# Mutating a minibinder against a zinc finger CGNR domain-containing protein

The target is a zinc finger CGNR domain-containing protein from Bacillales.

Target sequence: MDSSHFLLGGSPWLNLVNTRHMHNKRIRDVLAEPAAAQQWLNANQLYMAPGASAESEPLRKMIAELIPLRELCQEIVSDLQMRGKLSEDVLASLEKRTESLSIRAALLQTGEKISLTYAGNTDVDHVQYLIIRSIADTLEGYAPQRIRKCEHDECILHFVDTSKSGKRRWCSMEMCGNRHKAAEFYAKKKAKN

Starting minibinder: MLTDDQLFELYVSSFTIVKANVDDKDEIQEKMDRIFDVLMDALENGTEGVLEKLRAILKEAIQ

Predicted complex (target, then binder):
């Protein structure tokens, strides 16, 4: 699986939704293969910052915790598309997961700049924190209508449209936009004959 | 006299040109949507003037 796929959602929580994706007309799951899951975590920068410390946990525990979080993220996408807002049950689930995080305040120094941030007390808590923060950042920064499914019929990927125009249609022009147009062109050619 | 298959080859060639000259993904999508509309019209209604229409759009991309 090409790692360029891992970032098409435009935010870590949508990239988590997209760990289930279509390849050669079959659904694949990045989280089902530990090596691919580790590559996905790395590509999304879902790890402790250099110099920060947390209790390390095995990858299998990380994957086991990501799966129910992915399910919650899928429910969030569904609510935004169907209702334009989170349902009471989904909001309650998101709140419960947020409240259960074991996190601490941390000072992060980058060069001469110091910033206050939060860090998980375990790797798993930190990754969940980063994903939950990405949900909050997306919902604060973008209208629900900007969270979309790719318009290519055979694609199941979702993304947040951060473009200036707000009219992004495809997860990738090369992967889906051009393929969709090829399919449309040749269907019309065939119908014309 | 362009064939139907040559029409889609023009789409692919046009994408290469637009991608090489345009950084903004919104602009790439906009130009490729317009190019596709020209080629679909040509598929339905004939290819007269199609190259002139494509060149006009591609000229915008290379400026």
């Amino acid at each position: 699986m090409d790692s360029s796929h891992f970032l098409l959602g435009g935010s870590p929580w949508l990239n988590l939704v997209n760990t289930r994706h279509m390849h050669n007309k079959r659904i694949r799951d990045v989280l089902a293969e530990p090596a691919a899951a580790q590559q996905w975590l790395n590509a999304n920068q879902l790890y402790m910052a250099p110099g920060a410390s947390a209790e390390s946990e095995p990858l299998r525990k990380m994957i086991a915790e990501l799966i129910p979080l992915r399910e919650l993220c899928q429910e969030i996408v569904s609510d935004l598309q169907m209702r334009g807002k989170l349902s009471e049950d989904v909001l309650a689930s998101l709140e419960k997961r947020t409240e259960s995080l074991s996190i601490r305040a941390a000072l992060l120094q980058t060069g001469e700049k110091i910033s206050l941030t939060y860090a998980g007390n375990t790797d798993v808590d930190h990754v969940q924190y980063l994903i939950i923060r990405s949900i909050a950042d997306t919902l604060e920064g973008y209208a629900p209508q900007r969270i979309r499914k790719c318009e290519h019929d055979e694609c199941i990927l979702h993304f947040v449209d951060t473009s200036k125009s707000g009219k992004r249609r495809w997860c990738s022009m090369e992967m889906c936009g051009n393929r969709h147009k090829a399919a449309e062109f040749y269907a019309k050619k065939k119908a014309k004959n | 006299m362009l064939t139907d298959d040559q029409l889609f080859e023009l789409y692919v060639s046009s994408f290469t040109i637009v991608k090489a000259n345009v950084d903004d993904k919104d602009e790439i999508q906009e130009k490729m949507d317009r190019i596709f509309d020209v080629l679909m019209d040509a598929l339905e209604n004939g290819t007269e003037g199609v190259l002139e229409k494509l060149r006009a759009i591609l000229k915008e991309a290379i400026q």

All structures and binding outcomes described here are computed, not measured.

## Round 1: F8→E/Y11→F

Both mutations sit in the binder's first helix. F8 lies against target K181, A182, F185 and Y186, while Y11 touches target N178 and K181 and hydrogen-bonds to N178. Given this pair, the variant is expected to fall far short of the starting design, which remains our working design.

No reliable bound structure emerges. The likelier culprit is a carboxylate replacing a ring on a largely nonpolar patch, but its effect cannot be separated from the loss of the tyrosine hydroxyl.

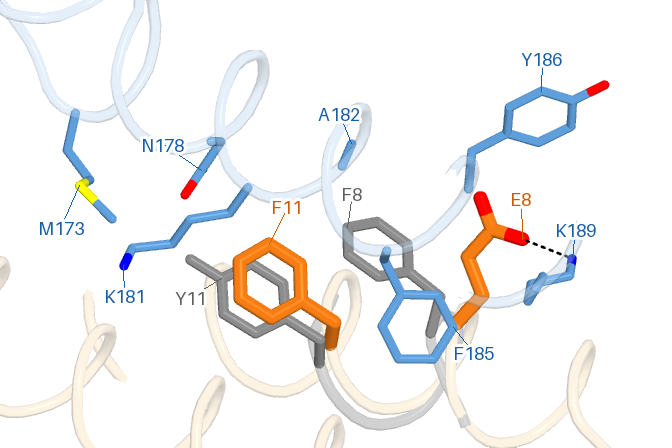
F8→E/Y11→F, with old side chains in gray, new ones in orange, and target residues including N178, F185 and Y186 in blue. Only one of the repeated predictions is pictured each time, with dashes for its possible hydrogen bonds; only those that persist from model to model count as bonds in the text.

## Round 2: D4→E/F36→G

D4, early in helix 1, touches target K189 and forms a salt bridge with K192. F36, in helix 2, rests on target K181 and E184. If this variant is tested, it is predicted to come out far behind the working design.

The binder cannot be placed with confidence. Glutamate keeps the charge, so I suspect the glycine, which removes a whole ring and tends to destabilize helices.

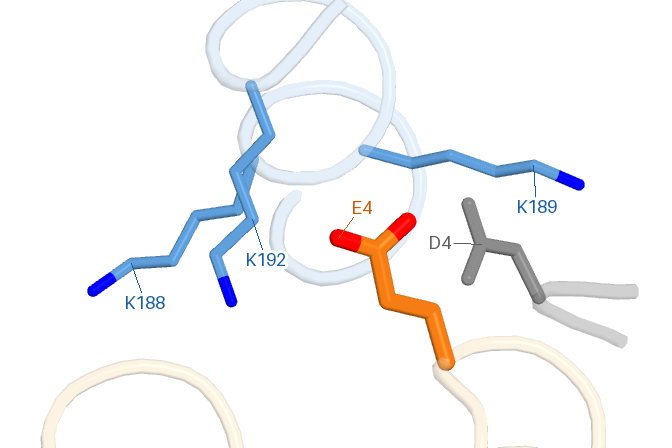
D4→E beside target K188, K189 and K192.

## Round 3: F36→N

F36 now changes alone, trading the ring that covers target K181 and E184 for a small amide. Here the mutation sharply lowers predicted binding.

There is no trustworthy complex to inspect. Lysine and glutamate have nonpolar stems beneath their charged tips, and asparagine is probably too short and polar to cover them.

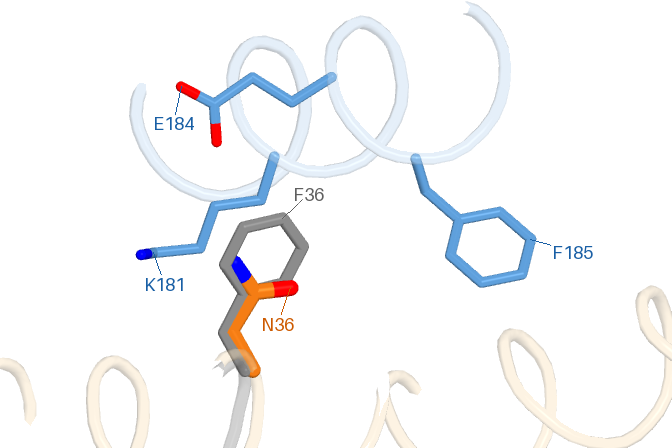
F36→N with target K181, E184 and F185.

## Round 4: F8→V/F15→L

Two rings on helix 1 become smaller aliphatic groups. F8 contacts target K181, A182, F185 and Y186, and F15 contacts target M173, E174 and N178. Carrying both mutations, the binder is predicted to bind far worse than the working design.

No dependable binding mode is found. Both replacements are hydrophobic, which suggests that size or shape matters at one or both sites.

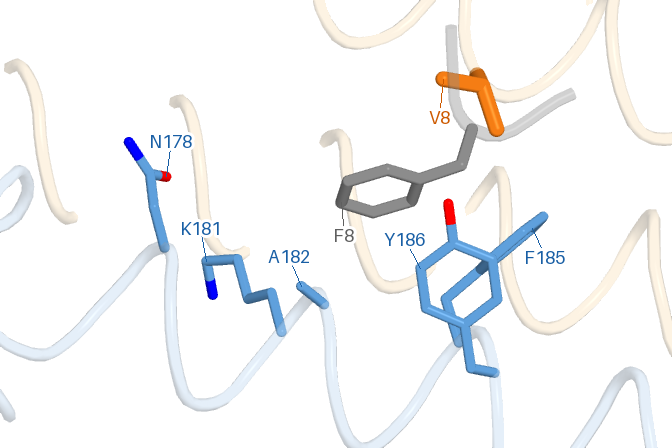
F8→V near target K181, A182, F185 and Y186.

## Round 5: F15→V

Valine replaces the binder ring that lies across target M173, E174 and N178. Given F15→V, the variant is expected to bind much less well than the working design.

Its position on the target is uncertain. Valine probably cannot span the same surface, and its branched β-carbon is less comfortable in a helix.

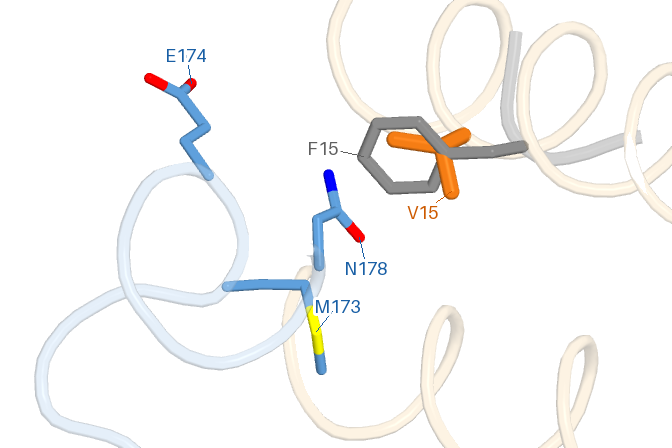
F15→V with target M173, E174 and N178.

## Round 6: F8→V

This round isolates one mutation from round 4, removing the ring that meets target K181, A182, F185 and Y186. If tested, F8→V is predicted to finish far behind the working design.

Again there is no reliable complex. This mutation suffices for a large loss, so round 4 says little about F15→L. With glutamate and valine both faring badly, binder position 8 seems to need a broad nonpolar face against the target's aromatic rings.

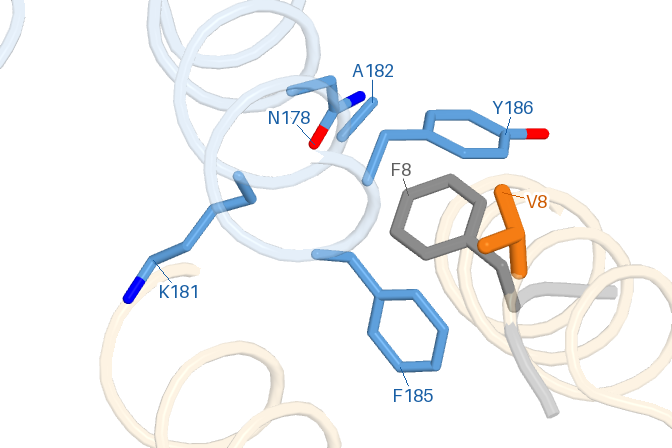
F8→V among target N178, K181, A182, F185 and Y186.

## Round 7: D26→G

D26, near the start of helix 2, hydrogen-bonds to a target loop through the S163 and S165 side chains and the K164 and S165 backbone. Here D26→G raises predicted binding, and the variant becomes the working design.

Glycine only grazes target S163, S165 and R168, but its neighbors adjust. Binder D24 now touches target S163, while binder Q29 meets target R168 and exchanges a hydrogen bond to the K167 backbone for one to the W170 backbone. Removing the aspartate may let this end of the binder settle more favorably, outweighing the bonds it made.

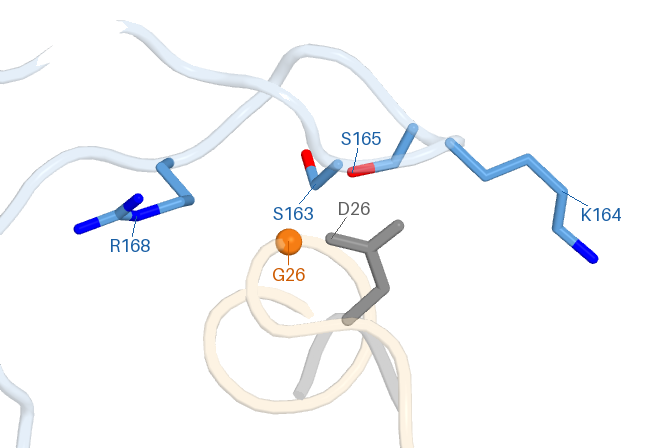
D26→G beside target S163, K164, S165 and R168.

## Round 8: E30→D

E30 in helix 2 has no persistent contact with the target, and aspartate shortens it by one carbon. Carrying E30→D, the binder is predicted to bind about like the working design, so the mutation is not kept.

D30 does touch target K167 and forms a salt bridge with it. Such a pair may gain little when water already solvates both charges well.

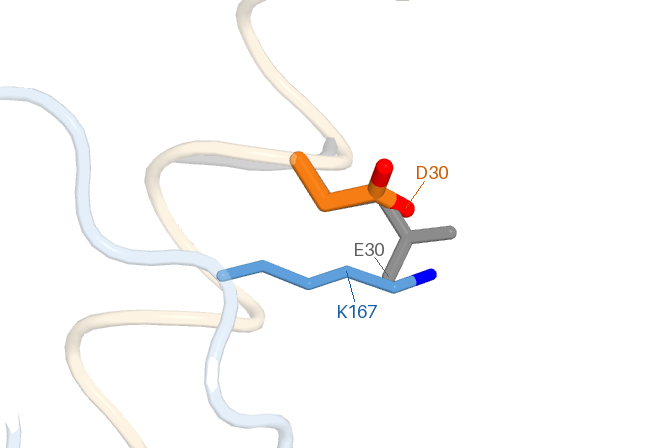
E30→D with target K167.

## Round 9: Q29→L

Q29 in helix 2 nestles against target R168, W170 and M173 and hydrogen-bonds to the backbone of R169 and W170. Given Q29→L, the variant is expected to fall far below the working design.

Leucine touches the same side chains but cannot make the hydrogen bonds. It probably covers polar backbone groups while leaving them without a partner, a cost that nonpolar contact does not repay.

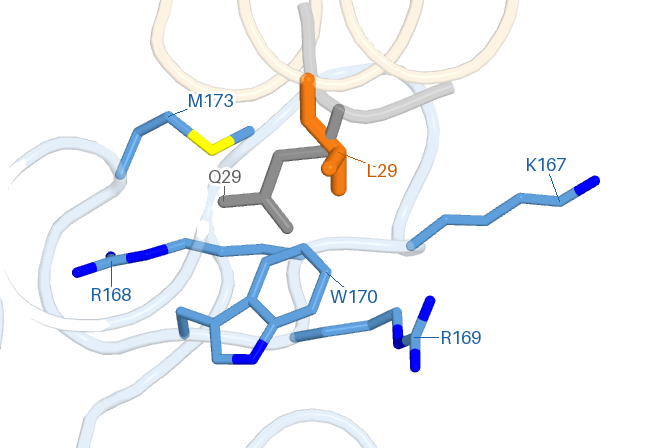
Q29→L against target R168, R169, W170 and M173.

## Round 10: F15→R/K25→H

In the working design, F15 touches target M173 and E174, while K25 in helix 2 lies against target R168, positive beside positive. If this pair is tested, it is expected to come out behind the working design.

R15 contacts and hydrogen-bonds to target N178, which binder Y11 releases. H25 touches target L8, R168 and S172, and binder E27 gains bonds to the target backbone at K164 and S165. Losing the ring and disturbing Y11 plausibly outweighs these gains, though neither mutation is isolated.

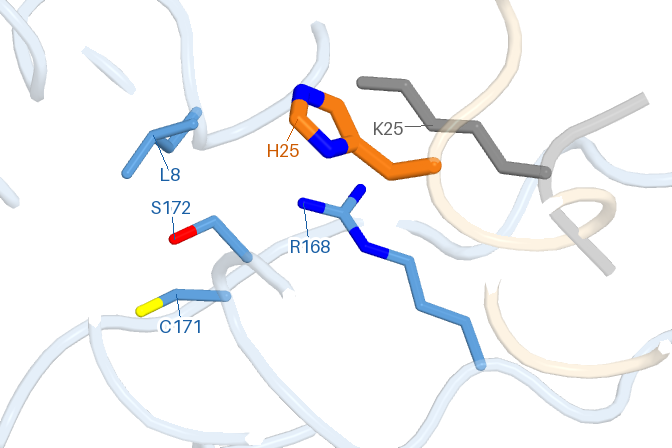
K25→H with target L8, R168, C171 and S172.

## Round 11: F15→E/D24→P

F15 covers target M173 and E174. D24, in the loop between the binder's helices, touches target S163 and K164 and hydrogen-bonds to the backbone of K164 and S165. Here the two mutations greatly lower computed binding.

E15 hydrogen-bonds to target N178 but brings its negative charge close to target E174. P24 makes no lasting contact, although binder E27 takes over the backbone bonds. Repulsion, the missing ring and a stiffened loop could all contribute.

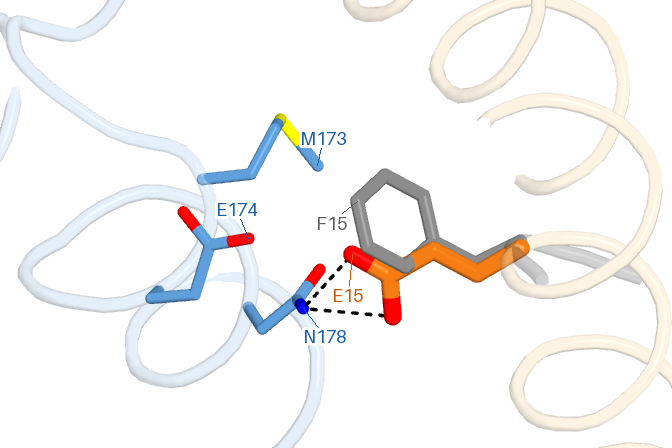
F15→E near target M173, E174 and N178.

## Round 12: D4→F/K25→Y

Aromatic rings replace D4, which touches target K189 and pairs with K192, and K25, which adjoins target R168. Carrying both, the binder is predicted to bind worse than the working design.

F4 reaches target F185, Y186 and K189. Y25 lies on target R168, W170 and M173 and bonds to the W170 backbone. Meanwhile binder Q29 loses its own bond there, binder D5 its salt bridge to K189, and binder F8 its contact with Y186. The new rings seem to compete with residues that were already well placed, though the cost of each is unknown.

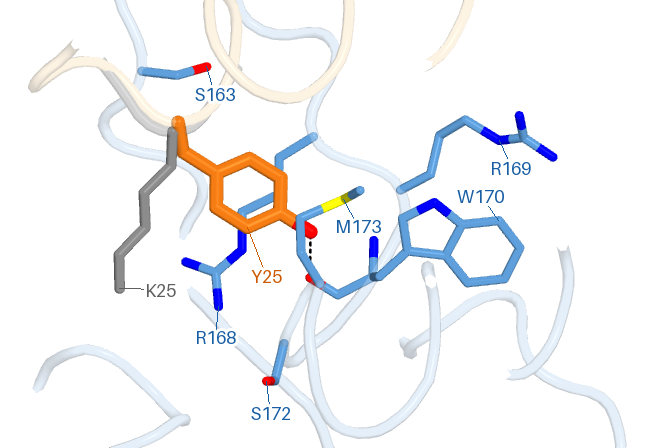
K25→Y with target R168, W170 and M173.

## Round 13: D24→N

This mutation keeps the shape but removes the charge of the binder loop residue that touches target S163 and K164 and bonds to the K164 and S165 backbone. Given D24→N, the variant is expected to surpass the working design, and the mutation is carried forward with D26→G.

N24 hydrogen-bonds to target T162 and still touches S163, while binder E27 picks up S163 and the K164 backbone. Binder K25 now touches target L8, and its charge is no longer close to that of R168. An amide can donate hydrogen bonds as well as accept them, which may permit this rearrangement.

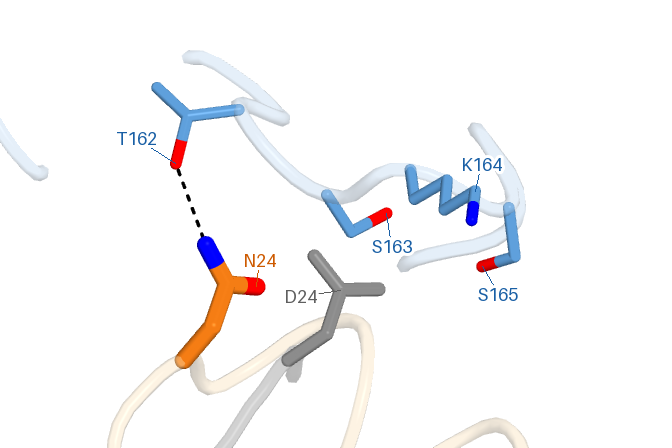
D24→N beside target T162, S163, K164 and S165.

## Round 14: F36→L

Binder F36 now rests on target K181, E184 and F185, and leucine offers a smaller hydrophobic group. If tested, F36→L is predicted to trail the working design.

Leucine reaches the same residues, though binder L43 loses touch with target K192. The loss is milder than with asparagine in round 3, suggesting that nonpolar character does part of the job and the flat ring adds a closer fit.

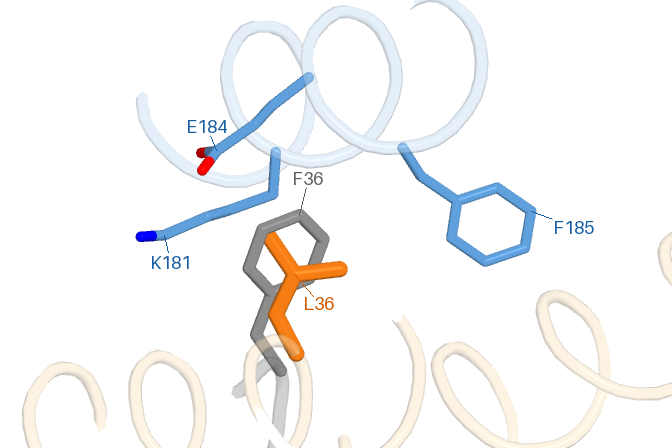
F36→L against target K181, E184 and F185.

## Round 15: Q29→L

Q29→L returns in a binder that now has N24. The glutamine still contacts target R168, W170 and M173 and bonds to the R169 and W170 backbone. Here the mutation steeply lowers predicted binding.

Leucine again keeps the packing and forfeits the bonds. Binder N24 also lets go of target T162 and S163, and binder K25 of target L8. The glutamine's amide therefore seems to anchor this whole end of the interface.

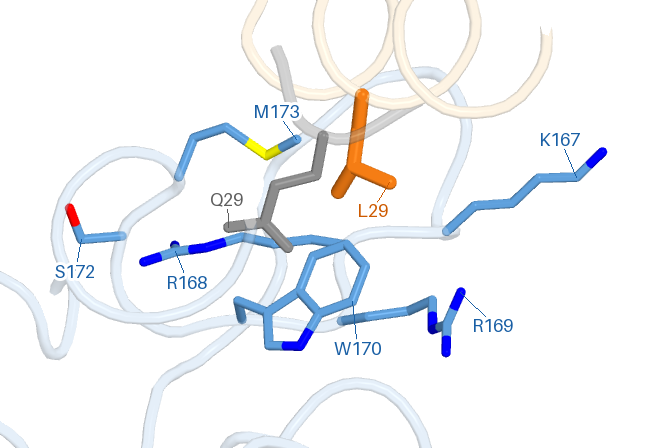
Q29→L with target R168, R169, W170, S172 and M173.

## Round 16: D4→N

Asparagine neutralizes binder D4, which touches target K189 and forms a salt bridge with K192. Carrying D4→N, the binder is expected to bind much like the working design, which stays unchanged.

N4 only brushes target F185, K189 and K192. Binder F8 gains contact with target K181, and binder L43 loses contact with K192. As in round 8, a peripheral salt bridge appears to be worth little.

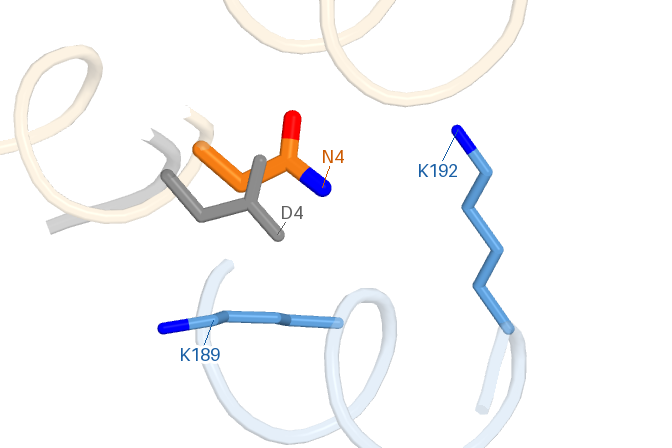
D4→N near target K189 and K192.

## Round 17: F36→I

Isoleucine replaces the binder ring lying over target K181, E184 and F185. Given F36→I, the variant is expected to fall short of the working design.

I36 keeps K181 and F185 but no longer reaches E184. Taken with glycine, asparagine and leucine, this suggests that the site rewards the breadth of phenylalanine as well as its hydrophobicity.

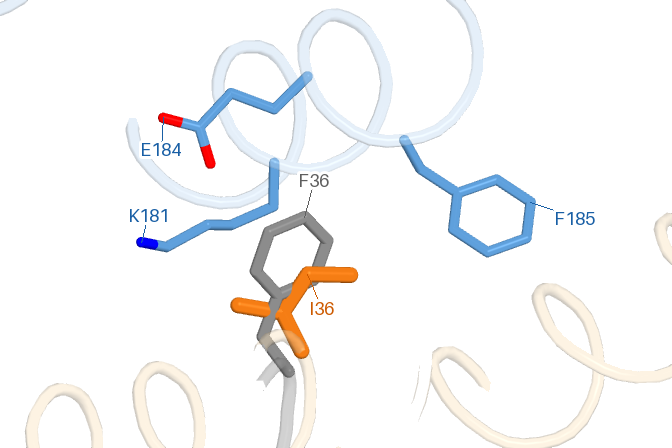
F36→I with target K181, E184 and F185.

## Round 18: K25→E/L39→V

Both positions lie in helix 2. K25 touches target L8 and R168, whereas L39 has no consistent target contact. If this pair is tested, it is predicted to come out ahead of the working design, so both mutations are kept.

E25 lies against target R168 and S172 and hydrogen-bonds to the M173 backbone. V39 touches target F185, and binder I28 gains contact with M173. A negative side chain plausibly suits the neighborhood of R168, although no salt bridge is modelled. Either mutation, or both, could supply the gain.

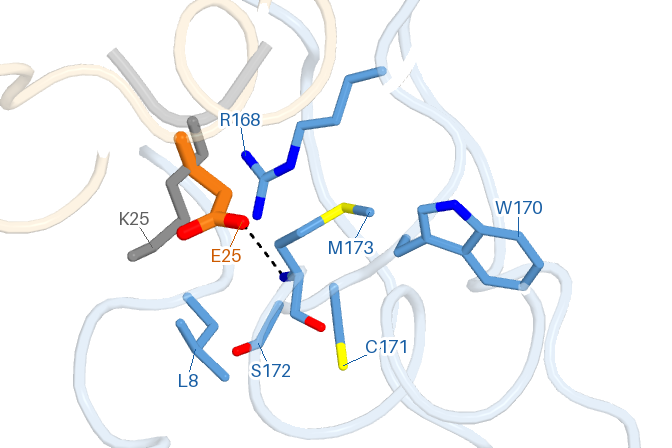
K25→E among target L8, R168, S172 and M173.

## What the predictions favor for this target

The best design overall carries D24→N/K25→E/D26→G/L39→V. Its interface is modelled with confidence, and it is predicted to bind far better than the starting design.

Final sequence: MLTDDQLFELYVSSFTIVKANVDNEGEIQEKMDRIFDVVMDALENGTEGVLEKLRAILKEAIQ

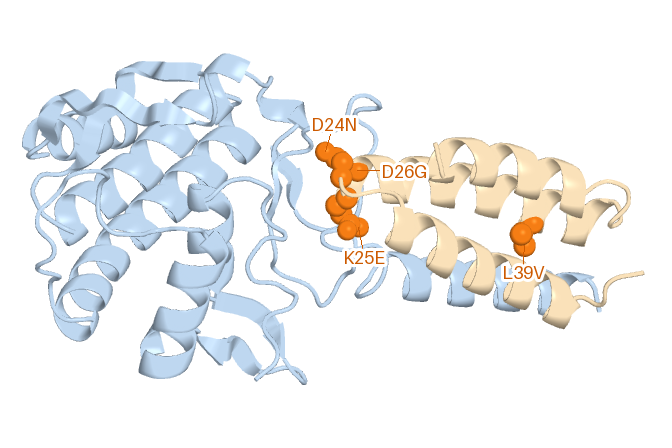
The final complex, with the target in pale blue, the binder in pale orange, and side chains that differ from the start as orange spheres.

Along the target's helix and the residues just before it, the predictions favor broad aromatic side chains. Binder F8 covers target A182, F185 and Y186, binder F15 covers M173, E174 and N178, and binder F36 covers K181, E184 and F185. Each is predicted to lose binding when replaced alone, even by another hydrophobic residue. Binder L7, Y11, V39, M40 and L43 extend this surface, though their individual contributions are untested.

Along the target's loops, the predictions favor well-placed hydrogen bonds, above all from glutamine at binder position 29 to the backbone of target R169 and W170. They prefer asparagine at binder position 24 and glycine at 26 to the original aspartates. Glutamate at 25 is favored too, but only its combination with valine at 39 has been examined.

The predictions argue against shrinking or charging the three phenylalanines, replacing the amide of binder Q29 with a nonpolar group, and adding bulk that displaces established contacts. Salt bridges from binder positions 4 and 30 make little computed difference, so preserving the rings and Q29's backbone hydrogen bonds comes first.